Mutating a minibinder against kinesin light chain

The starting design was a three-helix minibinder of 75 residues, modelled against a kinesin light chain sequence from Sordariomycetes, possibly a single domain. All structures and binding outcomes here were computed, and none was checked by experiment.

Target: MANLGATYHAQGRYGEAEGIYQEVLKLRREMLGEKHPDTIKSMASLAATYHAQGRYDEDEEISVKVLELRRELLGEKHPDTIDSMADLAATYHAQGRYGEAERLHQTALDLRRHVLGEKHPDTMQSVAYLASTQDALQQLPSLAESV

Starting design: SLSEEDIERYKRKFRELMERYFEKYKKSGDEEKLRFFYELFRDFIEEDLESADDEGLRKVLRELLEETDEMYRER

The predicted pose of the binder on its target:
């Protein structure tokens, strides 16, 4: 997870940070390449900034790419790859795409159980996120229930 | 690996970015934003330094840290 993004979200300064994240991302792409870890961190930070602003489509576009890159470079079981799954699942949840969010949160949970163990804080966080998404999914209205 | 010319170009572009933001908020006297962007620029440079394997790049990044600190102190 990008620590800079989390710090600025706690301070409520994501609008001020967005411009810098965009420019630093551009510099890192040009000099380090798209697959460099710091370039990917900049992408994740920018996605988190868009998420905090409620700009979920812009968040999703970047978050999908971050997940794809981390899968390729680090593997499916790497903590950063799993964090990216959870981030994208949170984006799907915020967009009301609860089925997609549930599947991705379930994958992240299964991997965290395997890698970190049942009682690890990150595993427990995945349990909570999955439960929240499942509750939202179960609350969707059904046309068959309408009278 | 990066060429010496590419590394120096990165340094120049990063410095120009810092100068732009420091000049803007020095002019307005906004001390809170000056500190915010100072800490942000240091964090970016330190991230690059943590991952850099190229000693030429590491040297330039250390120079950028010193320049960032000087820009902040000169306000």
């Amino acid at each position: 997870m990008a620590n800079l993004g989390a710090t600025y979200h706690a301070q409520g300064r994501y609008g001020e940070a967005e411009g810098i994240y965009q420019e630093v991302l551009k510099l890192r792409r040009e000099m380090l390449g798209e697959k460099h870890p710091d370039t990917i961190k900049s992408m994740a930070s920018l996605a988190a900034t868009y998420h905090a602003q409620g700009r979920y489509d812009e968040d999703e576009e970047i978050s999908v790419k971050v997940l794809e890159l981390r899968r390729e470079l680090l593997g499916e079981k790497h903590p950063d790859t799993i964090d990216s799954m959870a981030d994208l699942a949170a984006t799907y949840h915020a967009q009301g795409r609860y089925g997609e969010a549930e599947r991705l949160h379930q994958t992240a949970l299964d991997l965290r159980r395997h890698v970190l163990g049942e009682k690890h804080p990150d595993t427990m966080q995945s349990v909570a996120y999955l439960a929240s998404t499942q509750d939202a999914l179960q609350q969707l209205p059904s046309l068959a229930e309408s009278v | 690996s990066l060429s010496e010319e590419d590394i120096e170009r990165y340094k120049r572009k990063f410095r120009e970015l810092m100068e732009r933001y420091f000049e803007k908020y020095k002019k307005s006297g906004d001390e809170e934003k000056l500190r915010f962007f100072y800490e942000l620029f240091r964090d970016f440079i330190e991230e690059d330094l943590e991952s850099a394997d190229d000693e030429g790049l590491r040297k330039v990044l250390r120079e950028l840290l010193e320049e960032t600190d000087e820009m902040y102190r000169e306000r």

Binder helices 1 and 2 lay along a helical stretch of the target, covering its hydrophobic I20, Y21, V24, L27 and M31. Salt bridges to target R13, E16, E23, R28 and E30 surrounded this strip. Each variant was made from, and compared with, the best design so far, called the working design.

The first variant was D48T+L57F. Binder D48 formed a salt bridge with target R28 near the like-charged D38, while binder L57 had no steady contact. Predicted binding deteriorated. T48 hydrogen bonded to target R28, and F57 made no lasting contact. Giving up the salt bridge may have cost more than easing the repulsion saved.

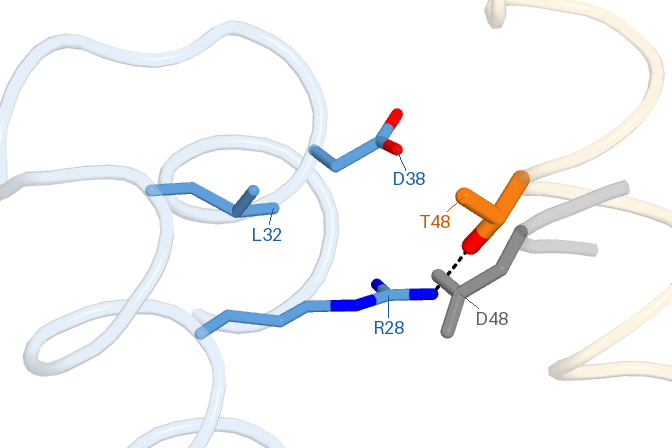
D48T beside target R28, L32 and D38, with the old side chain gray, the new one orange and target residues blue. Each close-up shows one of several predicted models, with close polar atoms joined by dashes; the text goes by what most predictions agree on, which may be fewer bonds.

In D6K+Y21F, binder D6 had no regular partner and binder Y21 rested on target I20. Introducing the pair gave essentially no shift in predicted binding, and it was not kept. K6 hydrogen bonded to the backbone of target E30, and F21 still covered I20, suggesting that the ring sufficed for that packing.

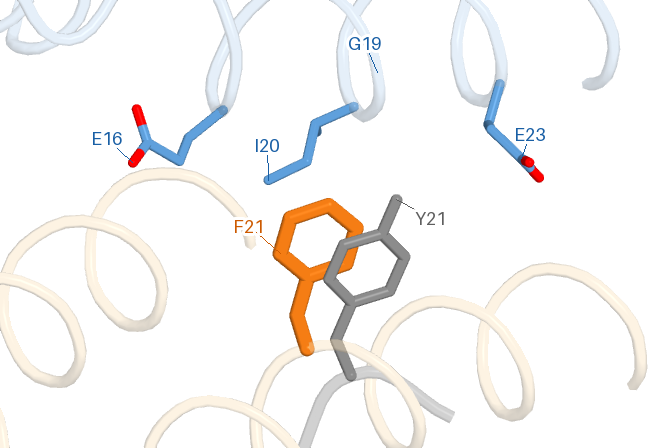
Y21F with target E16, G19, I20 and E23.

L2Y+D6K+F37A changed binder L2, which touched target M31, the unengaged D6, and F37, which lay against target E16 and I20. With these applied, binding was expected to strengthen, and this became the working design. Y2 and K6 both packed against target M31, K6 also bonding to its backbone, while A37 only grazed I20. A better grip on M31 or less crowding near I20 could explain the gain.

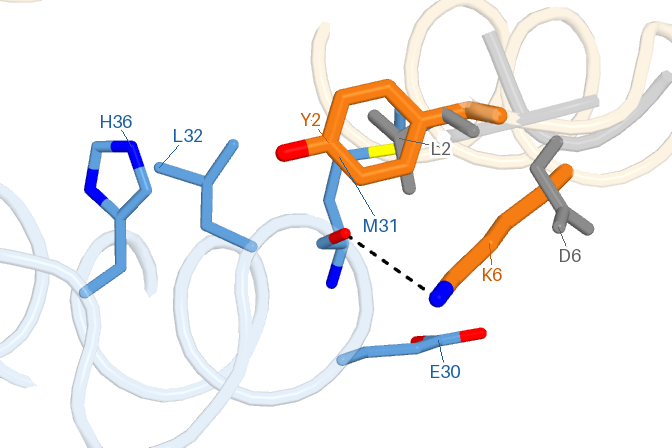
L2Y and D6K with target E30, M31, L32 and H36.

Y10F+A37V altered binder Y10, over target L27 and M31, and A37, at the edge of target I20. Modelled affinity was preserved, and the working design stood. F10 kept both contacts, so the hydroxyl seemed dispensable. V37 reached target I20, but binder L40 left target Y21, perhaps an even trade.

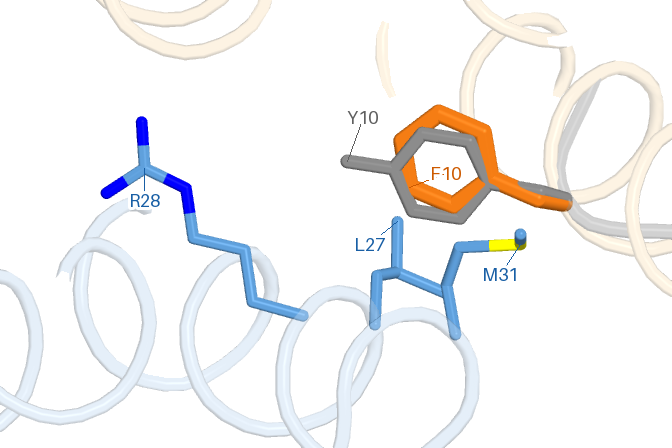
Y10F with target L27, R28 and M31.

Y2F+A37E+E47A replaced binder Y2 on target M31, A37 beside target I20, and E47, which bridged to target R28 and K41 near D38. The predicted interaction lost strength. F2 shifted to target L32, E37 lay on I20, A47 had no steady partner, and binder K33 left target E16. The missing salt bridges were a plausible cause, as was an acid placed against a hydrophobic residue.

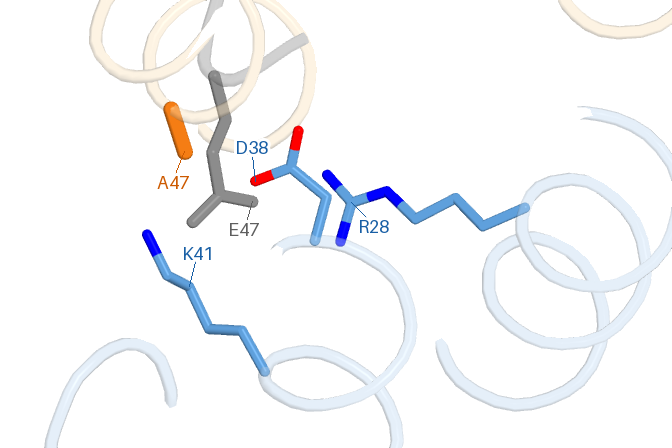
E47A with target R28, D38 and K41.

Before K6R+E32Q+F44I, binder K6 held target M31, E32 paired with target R13, and F44 covered target I20, Y21 and V24 while its backbone bonded to R28. The mutations weakened predicted affinity. R6 behaved like the lysine, but Q32 merely brushed target H9, and I44 retained only target Y21 and V24. Binder Y25 gained a hydrogen bond to target E16, while binder E47 lost its bridge to R28. Looser holds on both target arginines probably contributed.

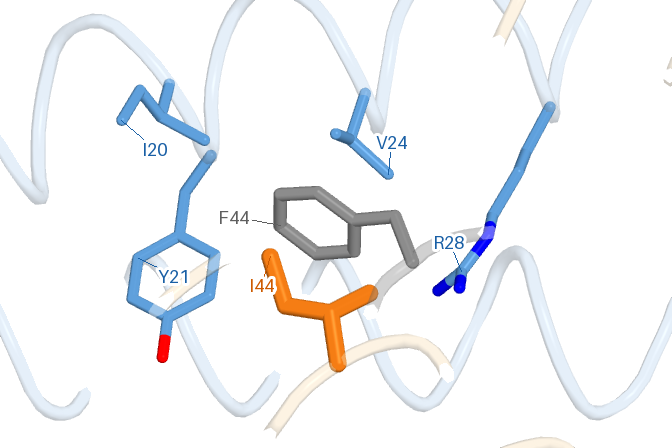
F44I with target I20, Y21, V24 and R28.

F36Y+L40R involved binder F36, on target R13, E16 and A17, and L40, on target A17, I20 and Y21. Computed binding held steady, and neither mutation was adopted. Y36 kept the same partners, whereas R40 scarcely reached target I20 and Y21. A new hydrogen bond from binder Y21 to the backbone of target G19 may have offset the lost packing.

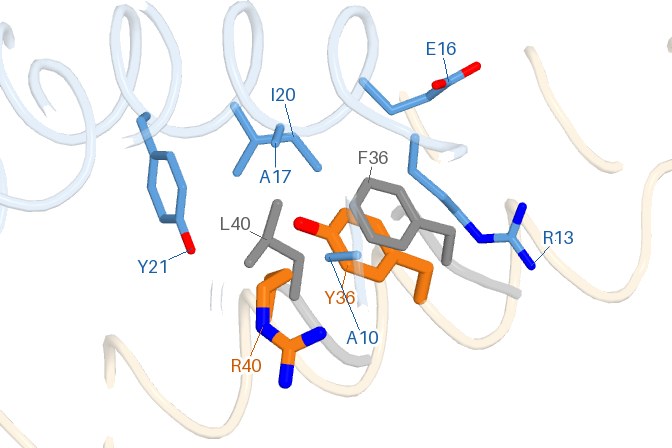
F36Y and L40R with target A10, R13, E16, A17, I20 and Y21.

In R20Q+K33P+E47R, binder R20 had paired with target E23, K33 had touched target E16, and E47 had bridged to target R28 and K41. The result was a steep decline in predicted binding. Q20 disengaged, P33 met target R13, and R47 skimmed target R28 and D38. Binder F36 also lost target R13, and F44 its bond to R28. Broken salt bridges, a positive charge beside R28 and a proline within a helix could all have hurt.

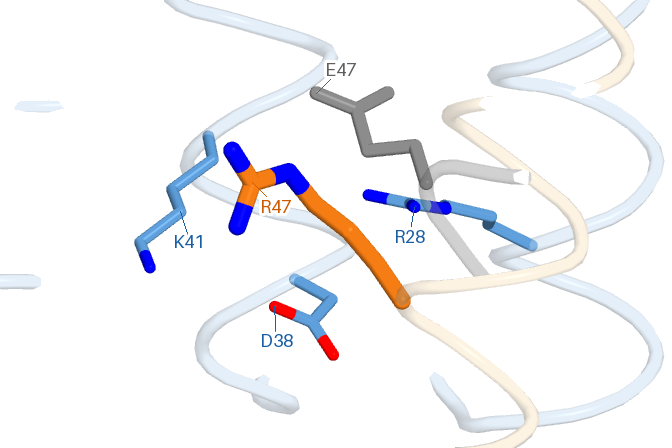
E47R with target R28, D38 and K41.

K6I+Y10A+A37W changed binder K6 on target M31, Y10 on target L27 and M31, and A37 near target I20. Contact with the target was expected to weaken sharply. Neither I6 nor W37 found a steady partner, and A10 touched only target M31. Uncovering L27 and losing the lysine's hydrogen bond seemed the likeliest reasons.

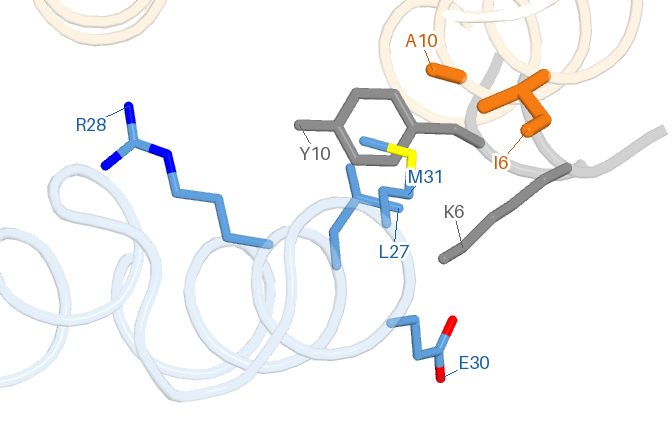
Y10A and K6I with target L27, R28, E30 and M31.

For L17A+L57F, binder L17 lay against target E23, and L57 by now touched target M31. Predicted affinity climbed, making this the working design. A17 still met target E23, F57 spanned target M31 and L32, and binder Y21 gained packing against target G19. The ring may have extended the hydrophobic cover while the alanine let helix 1 settle, though their effects were not separated.

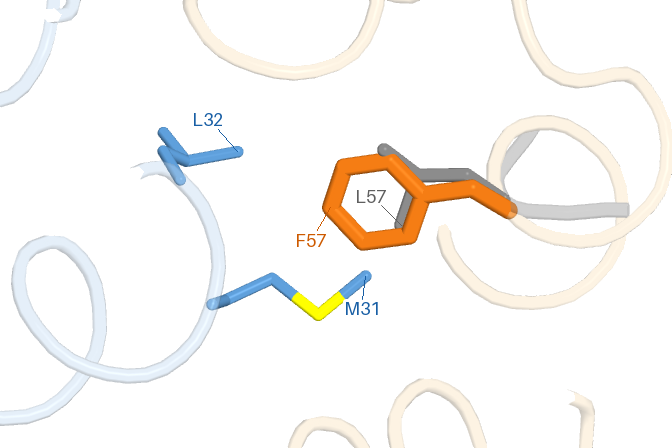
L57F with target M31 and L32.

F44A+M71L replaced binder F44, over target I20, Y21 and V24, and M71, which had no steady contact. The modelled interaction gained strength, and both mutations were carried forward. A44 packed only against target V24 but kept its backbone hydrogen bond to R28, which I44 had lost. L71 stayed off the interface, and binder K33 gained a salt bridge to target E16. A smaller residue may have seated helix 2 better, although an indirect effect of L71 remained possible.

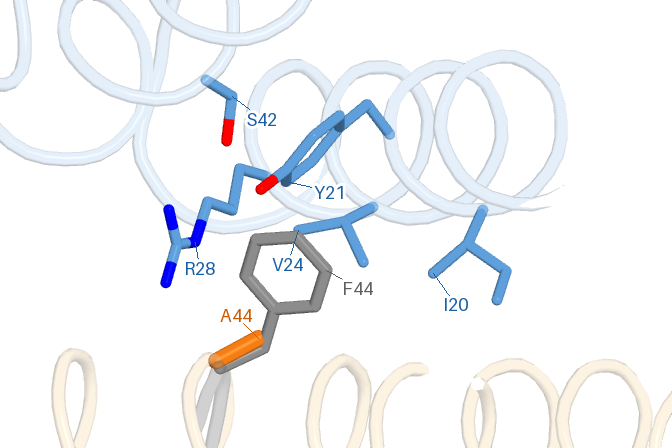
F44A with target I20, Y21, V24, R28 and S42.

R20Y+E47D+F57W altered binder R20 and E47, paired with target E23 and R28 respectively, and F57, on target M31 and L32. The set lowered computed affinity. Y20 lost contact, D47 switched to target K41, and W57 kept both partners. Binder Y2 reached target L32 and binder R9 bridged to target E30, but these apparently did not repay the original salt bridges.

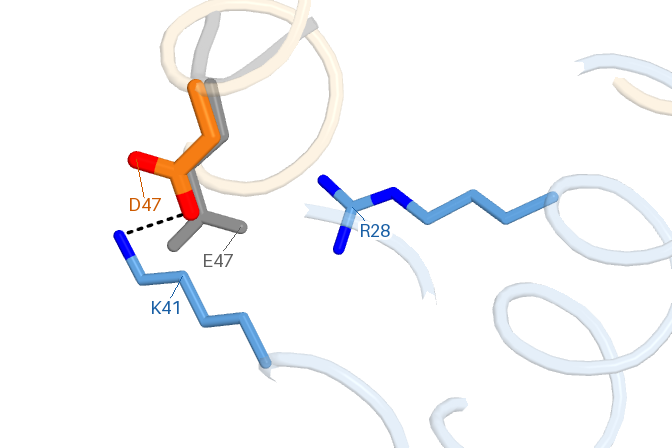
E47D with target R28 and K41.

Before F14Y+D48W+S51N, binder F14 covered target V24 and L27, D48 paired with target R28, and S51 hydrogen bonded to target D38. Predicted binding deteriorated severely. The binder could not be placed reliably, leaving its new contacts unknown. A bulky tryptophan disrupting this polar site was therefore only a guess.

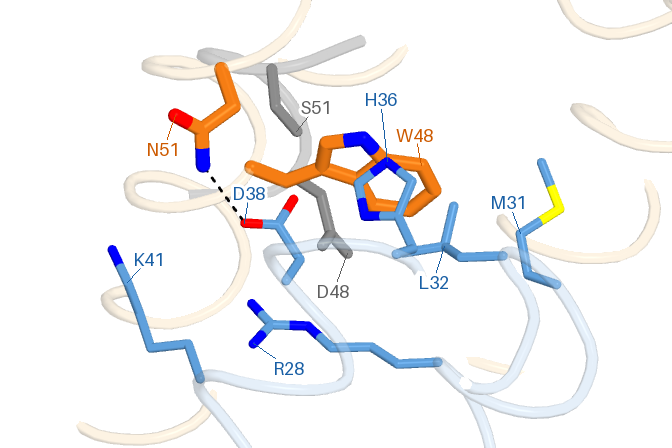
D48W and S51N with target R28, M31, L32, H36, D38 and K41.

Y10W+F36V changed binder Y10, on target L27 and M31, and F36, on target R13, E16 and A17. Introducing them brought a decline in modelled binding. W10 kept its packing and bonded to the backbone of target L27, but V36 hardly reached R13. Binder K13 and Y25 lost their packing against target L27 and E16 respectively. Removing the ring at 36 probably mattered, though W10 may also have displaced neighbours.

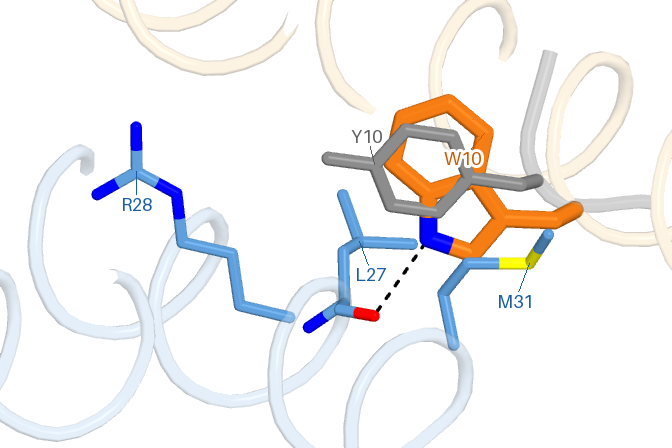
Y10W with target L27, R28 and M31.

In F14L+L40F, binder F14 had lain on target V24 and L27, and L40 on target A17, I20 and Y21. With both applied, the interaction was expected to weaken. L14 lost target V24, F40 lost target A17, and binder Y25 left target E16. Shape seemed to matter here beyond hydrophobicity alone.

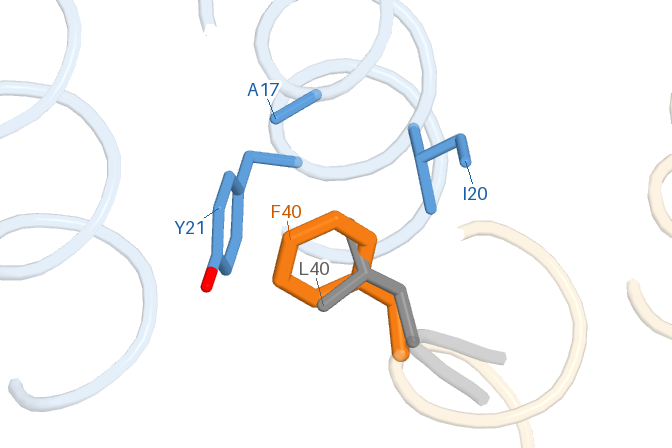
L40F with target A17, I20 and Y21.

K6Y+K13H+Y21E replaced binder K6, bonded to the backbone of target M31; K13, touching target L27 and bridged to E30; and Y21, lying over target G19 and I20 and bonded to the G19 backbone. Predicted affinity fell a long way. Y6, H13 and E21 still touched target M31, L27 and I20 respectively, but the hydrogen bonds and salt bridge were gone, which likely explained the drop.

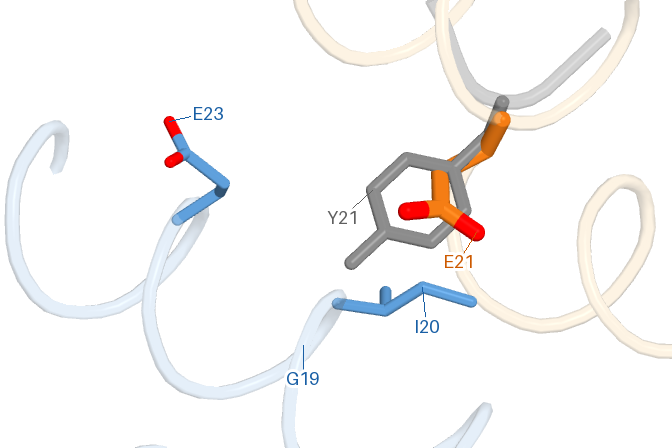
Y21E with target G19, I20 and E23.

The best design overall carried L2Y+D6K+L17A+F37A+F44A+L57F+M71L. It was predicted to bind far better than the start, with a confidently modelled interface.

Final design: SYSEEKIERYKRKFREAMERYFEKYKKSGDEEKLRFAYELFRDAIEEDLESADDEGFRKVLRELLEETDELYRER

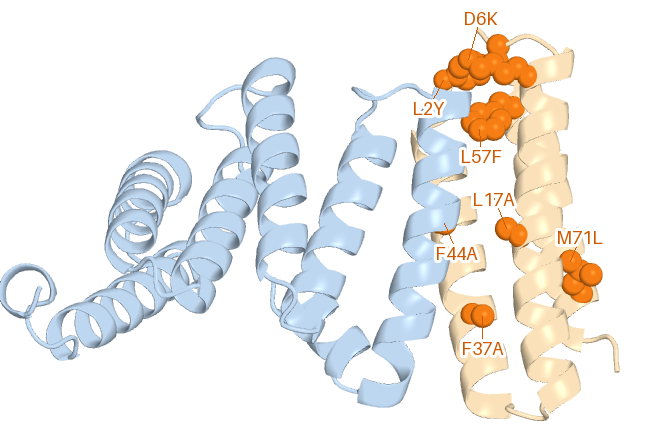
The final complex, with the target pale blue, the binder pale orange and side chains that differ from the start as orange spheres.

The predictions favored fitted hydrophobic cover along the target's strip. Binder Y2, Y10, F14 and F57 supplied rings around target V24, L27, M31 and L32, while binder Y21, F36, L40 and F41 covered the stretch around target A17 and I20. Alanine suited binder positions 17, 37 and 44, although every mutation was tested alongside others.

They also favored a polar rim: binder K6 and Y21 bonding to the target backbone, basic K13, R20 and K33 facing target E30, E23 and E16, acidic E32 facing target R13, E47 and D48 facing target R28, and S51 bonding to target D38. The changes to avoid were those seen in variants predicted to bind worse: removing or reversing these charges, shortening E47, swapping the rings at binder 10, 14 or 36 for smaller aliphatic groups, and putting proline at 33 or great bulk at 48.